Researcher: The target is a response regulatory domain-containing protein from Pedobacter antarcticus.

Target sequence: MKSTTTLNIVIVDDNLIYQRIISYSLKQNSYNILFQAENGQDCLDQLRQSVVLPHLIILDLDMPVMNGYDTAIHLKASWPAIKIIAYSSTEDPKAFQKIMANGADHFVSKGNDIQELIRKIAQLIIPEVNENIQNGWRKV

Starting nanobody, numbered sequentially: QVQLVESGGGLVQPRGSLRLSCAASGFTSSILMISWYRQAPGKEREMVSTISFVNDSTNYSDSVKGRFTISRDNAKNTVYLHMNSLKPEDTAVYYCNALTLFTEPWGQGTQVTVSS

Modeller: All structures and binding changes here are computational predictions, not measurements.

Researcher: The first round is S57N/N59H/E104V. In the binder's CDR2, Ser57 touches target Asp113, and Asn59 touches Asp113 and Gln115. In CDR3, Glu104 forms a salt bridge with target Arg20 and rests against Tyr24.

Modeller: This is predicted to be deleterious. No reliable binding mode emerges, possibly because valine cannot keep the salt bridge.

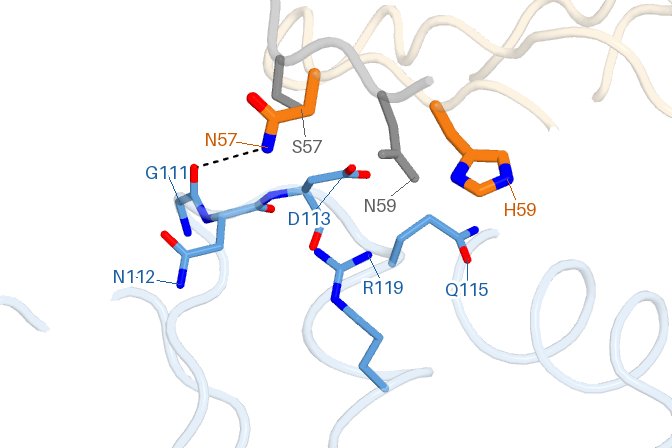
N59H and S57N near target Asp113 and Gln115, with old side chains gray, new ones orange and target residues blue. Here and below, any dashes link polar atoms that lie close in one sampled model; the text follows the consensus of the predictions, so the two can differ.

Researcher: What about T100E/F102E/E104Y? Besides Glu104's salt bridge, target Arg20 has a hydrogen bond to Thr100's backbone and a glancing contact with Phe102.

Modeller: The prediction is strongly deleterious, with no dependable placement. Glutamates elsewhere in CDR3 apparently cannot stand in for Glu104.

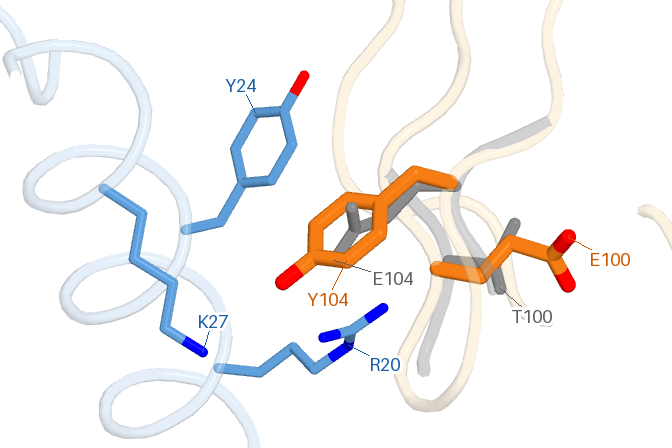
E104Y and T100E overlaid on the reference pose, near target Arg20 and Tyr24.

Researcher: And F102T/T103G? Binder Phe102 grazes target Arg20, while Thr103's backbone hydrogen-bonds to it.

Modeller: The pair is predicted to be strongly deleterious. The complex becomes uncertain; glycine may loosen the loop that presents those backbone groups.

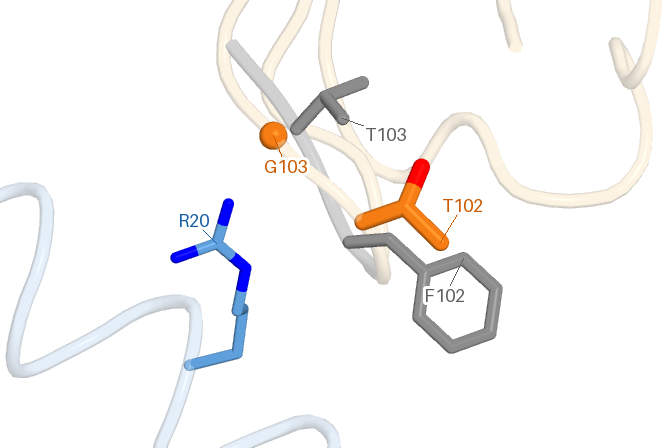
T103G and F102T overlaid on the reference pose, beside target Arg20.

Researcher: Next is V54I/N97M. Binder Val54 touches target Ile21, and Asn97 hydrogen-bonds to target Tyr24.

Modeller: This is predicted to be beneficial and becomes the reference. Ile54 lies against target Ile17 and Tyr18, and Met97 against Tyr24. Larger nonpolar side chains seem to suit this helical face, although binder Met33 loses contact with Tyr24, and Leu99 with Arg20.

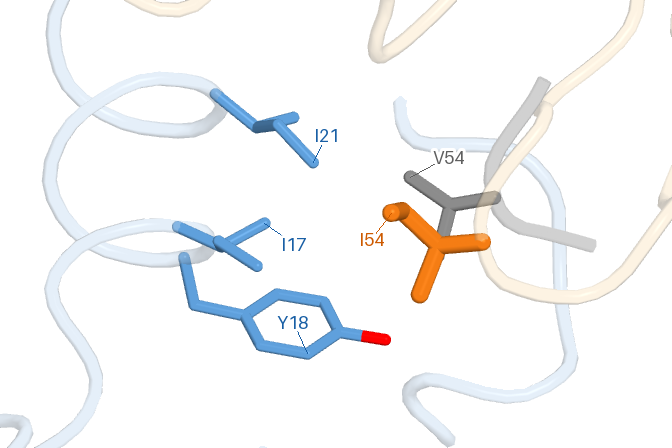
V54I beside target Ile17, Tyr18 and Ile21.

Researcher: How does T58I/L99F/F102D fare? Binder Leu99 sits against target Ile21 and Tyr24; Thr58 and Phe102 only brush Asp113 and Arg20, respectively.

Modeller: It is predicted to be strongly deleterious. The binder has no convincing position, perhaps because a rigid ring fits poorly in leucine's place.

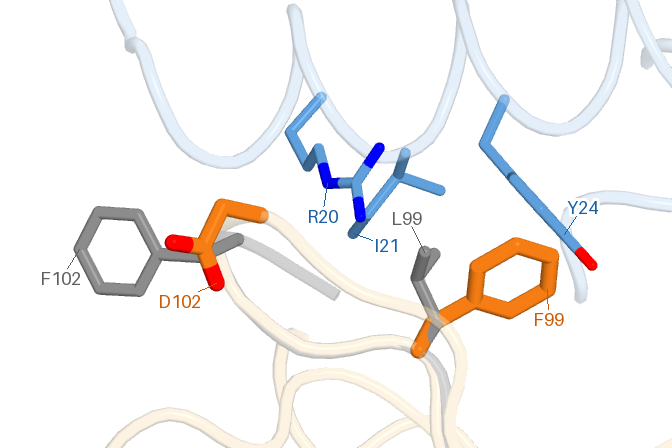
L99F and F102D overlaid on the reference pose, near target Arg20, Ile21 and Tyr24.

Researcher: And L32I/N55D/T103V? In CDR1, Leu32 contacts target Ile17, Arg20 and Ile21. Binder Asn55 hydrogen-bonds to the target backbone at Lys110 and Gly111, and Thr103's backbone to Arg20.

Modeller: A strongly deleterious effect is predicted, without a trustworthy complex. Aspartate lacks asparagine's hydrogen-bond donor, which may matter against that target loop.

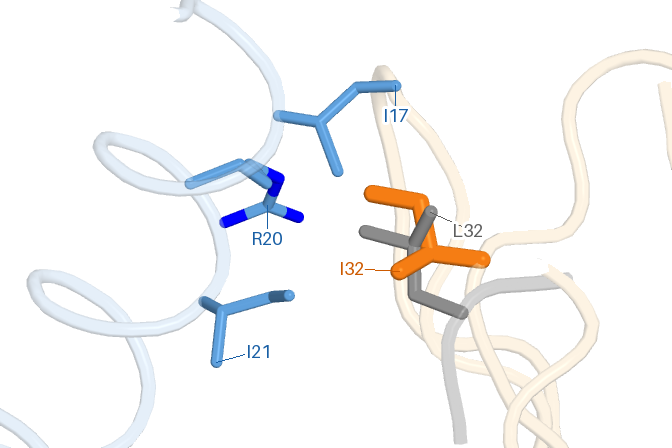
L32I beside target Ile17, Arg20 and Ile21.

Researcher: T58S/T103I/E104D changes the binder's light contact with target Asp113 and two partners of Arg20. What follows?

Modeller: The set is predicted to be strongly deleterious. No clear arrangement emerges; the shorter aspartate might fail to reach Arg20.

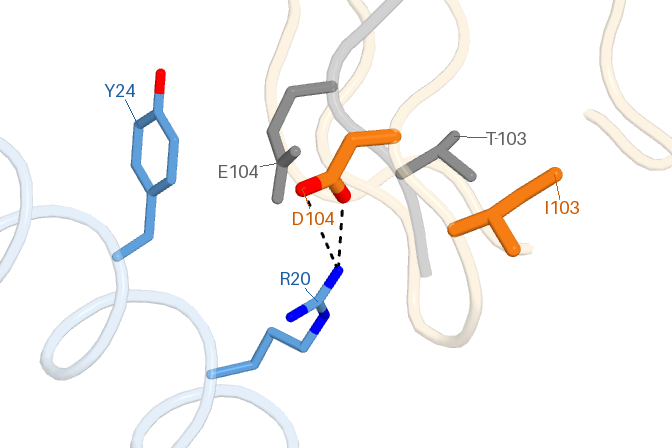
E104D and T103I near target Arg20 and Tyr24.

Researcher: What of L99T/T100K/F102L? Binder Leu99 covers target Ile21 and Tyr24, while Thr100 and Phe102 adjoin Arg20.

Modeller: Strongly deleterious, by prediction, with the placement unresolved. Threonine offers less nonpolar surface than leucine, and lysine may repel Arg20.

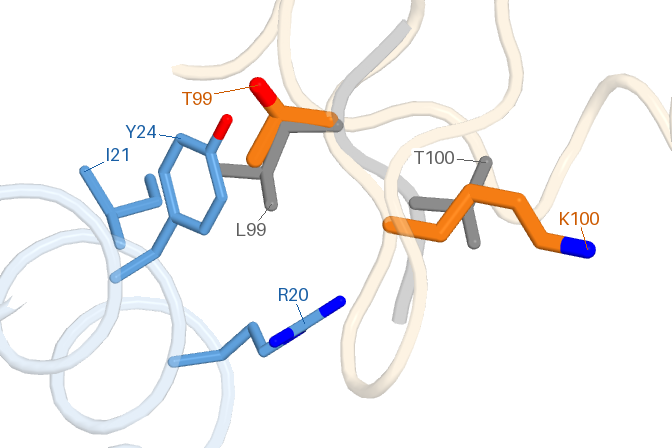
L99T and T100K overlaid on the reference pose, near target Arg20, Ile21 and Tyr24.

Researcher: Then S52M/T58I/F102T. Binder Ser52 has no consistent contact, and the other two skim target Asp113 and Arg20.

Modeller: These are predicted to be beneficial and carry forward into the reference. Met52 reaches target Ile21, Asp113 and Ile114, plausibly filling unused space, while Ile58 and Thr102 stay peripheral. Binder Met33 regains Tyr24, and Asn55 loses its bond to Gly111. Tolerance of F102T and T58I here suggests that their companion mutations caused the earlier losses.

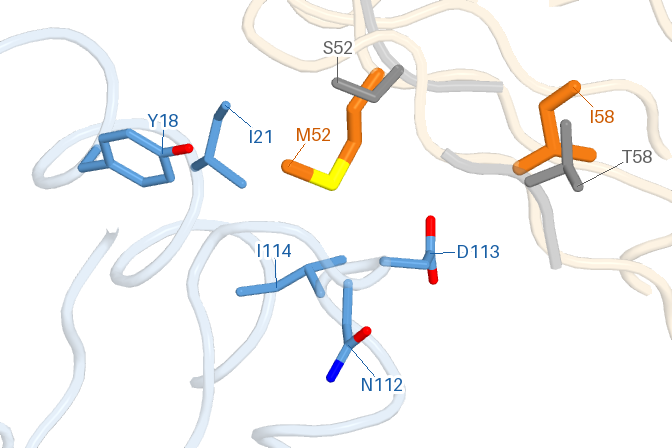
S52M and T58I near target Ile21, Asp113 and Ile114.

Researcher: And T28V/L32V/N59Y? Binder Thr28 has no stable contact, and Leu32 meets target Ile17, Arg20 and Ile21. Asn59 touches Asp113 and Gln115 and now hydrogen-bonds to target Arg119.

Modeller: The prediction is beneficial, making this the reference. Val32 keeps Ile17 and Ile21, and Tyr59 keeps Asp113 and Gln115 without the Arg119 bond. Val28 remains uninvolved, binder Leu99 regains Arg20, and Met33 loses Tyr24. Tyrosine's broad ring may help, but the contacts do not clearly explain the gain.

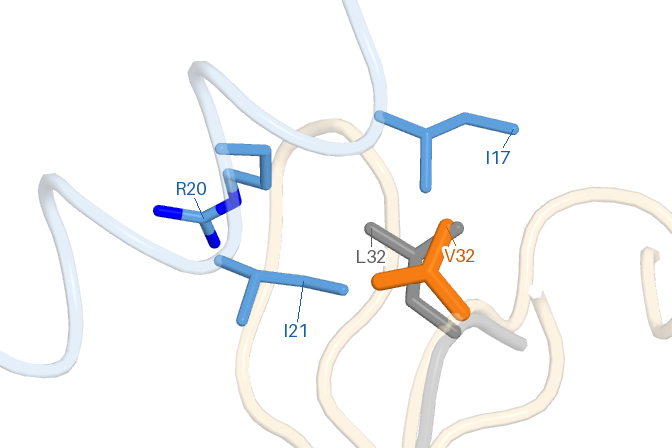
L32V beside target Ile17, Arg20 and Ile21.

Researcher: Next comes S57F/T100A/L101I. Binder Ser57 lies against target Asn112 and Asp113, bonding to Asn112's backbone. The backbones of Thr100 and Leu101 bond to Arg20.

Modeller: This round is predicted to be strongly deleterious. The binding mode is uncertain; phenylalanine lacks serine's hydroxyl and may crowd the target loop.

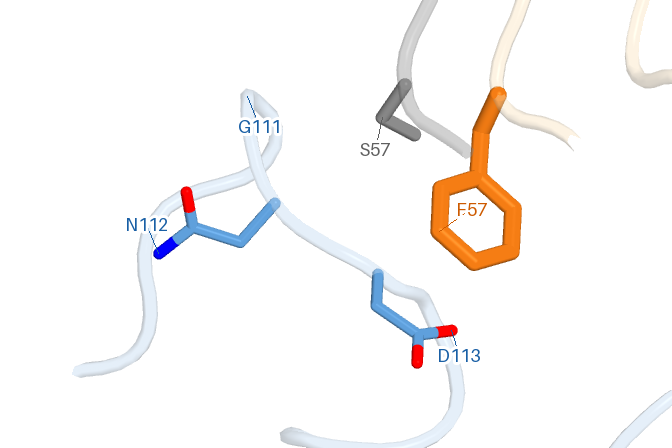
S57F near target Gly111, Asn112 and Asp113.

Researcher: What about N55W/I58N/L99D? Binder Asn55 bonds to the target backbone at Lys110 and Asn112, Ile58 grazes Asp113, and Leu99 contacts Arg20, Ile21 and Tyr24.

Modeller: They are predicted to be strongly deleterious, leaving no credible complex. Tryptophan probably disrupts the hydrogen bonds, and aspartate would put charge against a largely nonpolar patch.

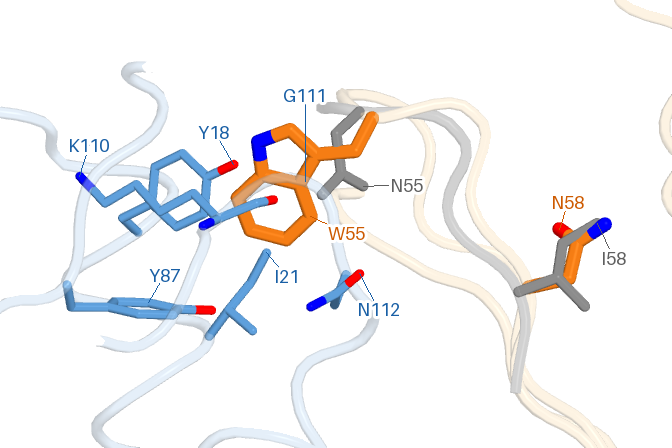
N55W and I58N overlaid on the reference pose, near target Lys110, Gly111 and Asn112.

Researcher: And Y59L/L101F/E104W? Binder Tyr59 rests on target Asp113 and Gln115, while Leu101 and Glu104 hold Arg20.

Modeller: The expected effect is strongly deleterious. The binder cannot be placed reliably, perhaps owing to added bulk and the missing negative charge.

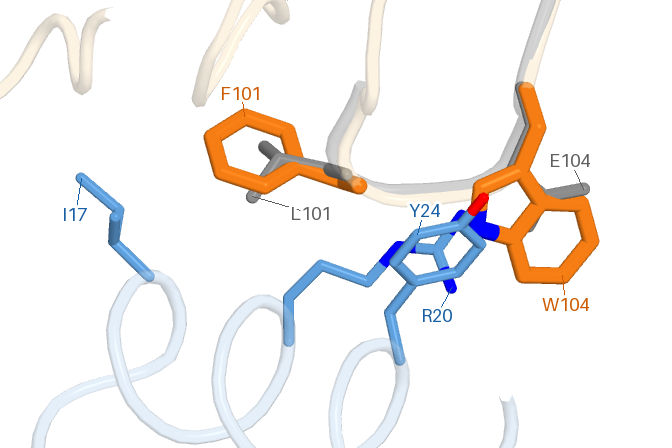
E104W and L101F overlaid on the reference pose, near target Ile17, Arg20 and Tyr24.

Researcher: L101T/E104D changes just those two partners of target Arg20. What happens?

Modeller: It is predicted to be deleterious. Thr101 loses the backbone bond and only brushes target Ile17 and Arg20. Asp104 still touches Tyr24 but forms no salt bridge, suggesting that reach matters as well as charge.

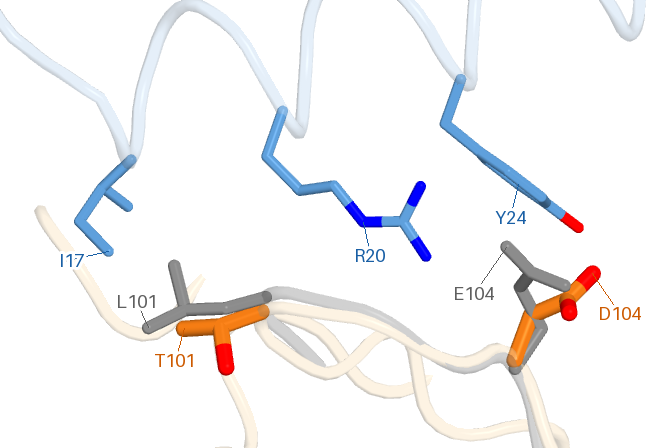
E104D and L101T near target Ile17, Arg20 and Tyr24.

Researcher: How about V32A/I54V/Y59N? Binder Val32 touches target Ile17 and Ile21, Ile54 touches Ile17 and Tyr18, and Tyr59 touches Asp113 and Gln115.

Modeller: A deleterious change is predicted. Ala32 loses Ile17 and Asn59 loses Gln115, though Val54 keeps both partners and binder Leu101 gains Ile17. The smaller side chains probably fill the interface less well.

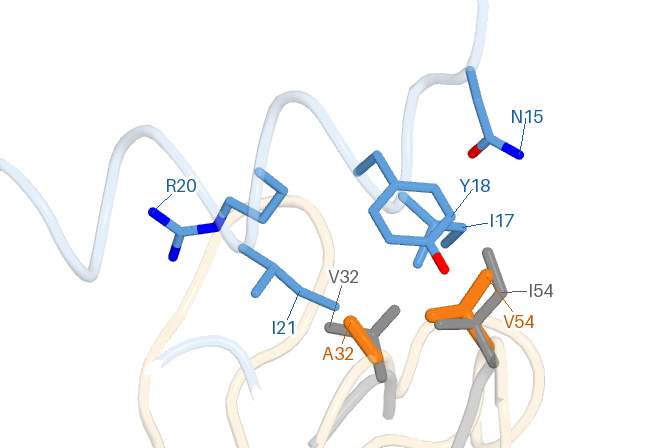
I54V and V32A near target Ile17, Tyr18 and Ile21.

Researcher: And Y59R/T100D/L101I? That changes the binder's ring against target Asp113 and Gln115, plus two backbone partners of Arg20.

Modeller: This is predicted to be strongly deleterious. Those contacts persist, Ile101 adds target Leu16, and binder Met33 regains Tyr24. However, binder Asn55 and Ser57 lose their bonds to target Asn112. A weakened hold on that loop may explain the result, though no single mutation can be blamed.

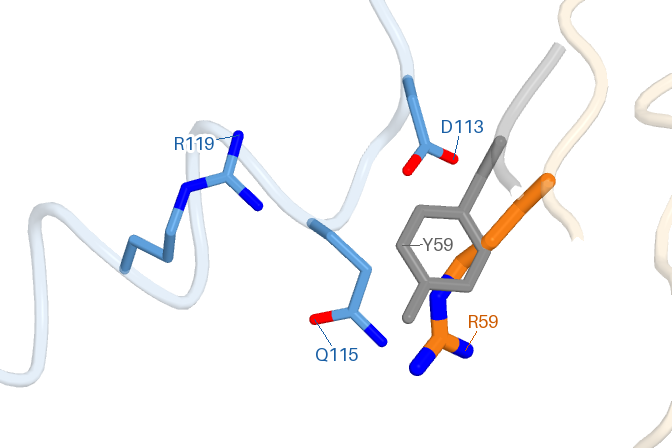
Y59R near target Asp113, Gln115 and Arg119.

Researcher: Which design is best overall?

Modeller: The reference from round ten, carrying T28V/L32V/S52M/V54I/T58I/N59Y/N97M/F102T. Its modelled interface is confident, and its predicted binding is far better than the starting design's.

Final sequence: QVQLVESGGGLVQPRGSLRLSCAASGFVSSIVMISWYRQAPGKEREMVSTIMFINDSIYYSDSVKGRFTISRDNAKNTVYLHMNSLKPEDTAVYYCMALTLTTEPWGQGTQVTVSS

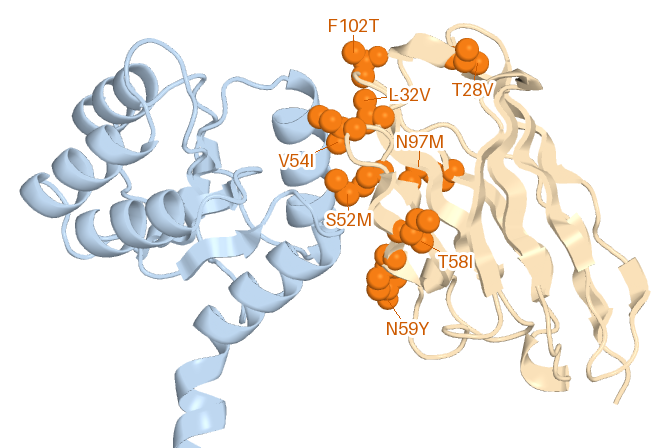
The final complex, with the target pale blue, the binder pale orange and mutated side chains as orange spheres.

Researcher: What does this target want from a binder?

Modeller: The predictions favor nonpolar side chains against target Ile17, Tyr18, Ile21 and Tyr24, supplied by binder Val32, Met52, Ile54, Met97 and Leu99. Along the target loop from Lys110 to Asp113, they favor small hydrogen-bonding residues, binder Asn55 and Ser57, with Tyr59 alongside. Target Arg20 is best served by the binder's backbone at 100, 101 and 103, plus a full-length glutamate at 104.

They disfavor designs that replace Glu104, Leu99 or those backbone partners, or add bulk at 55 or 57. Because every round combines mutations, these individual preferences remain inferences.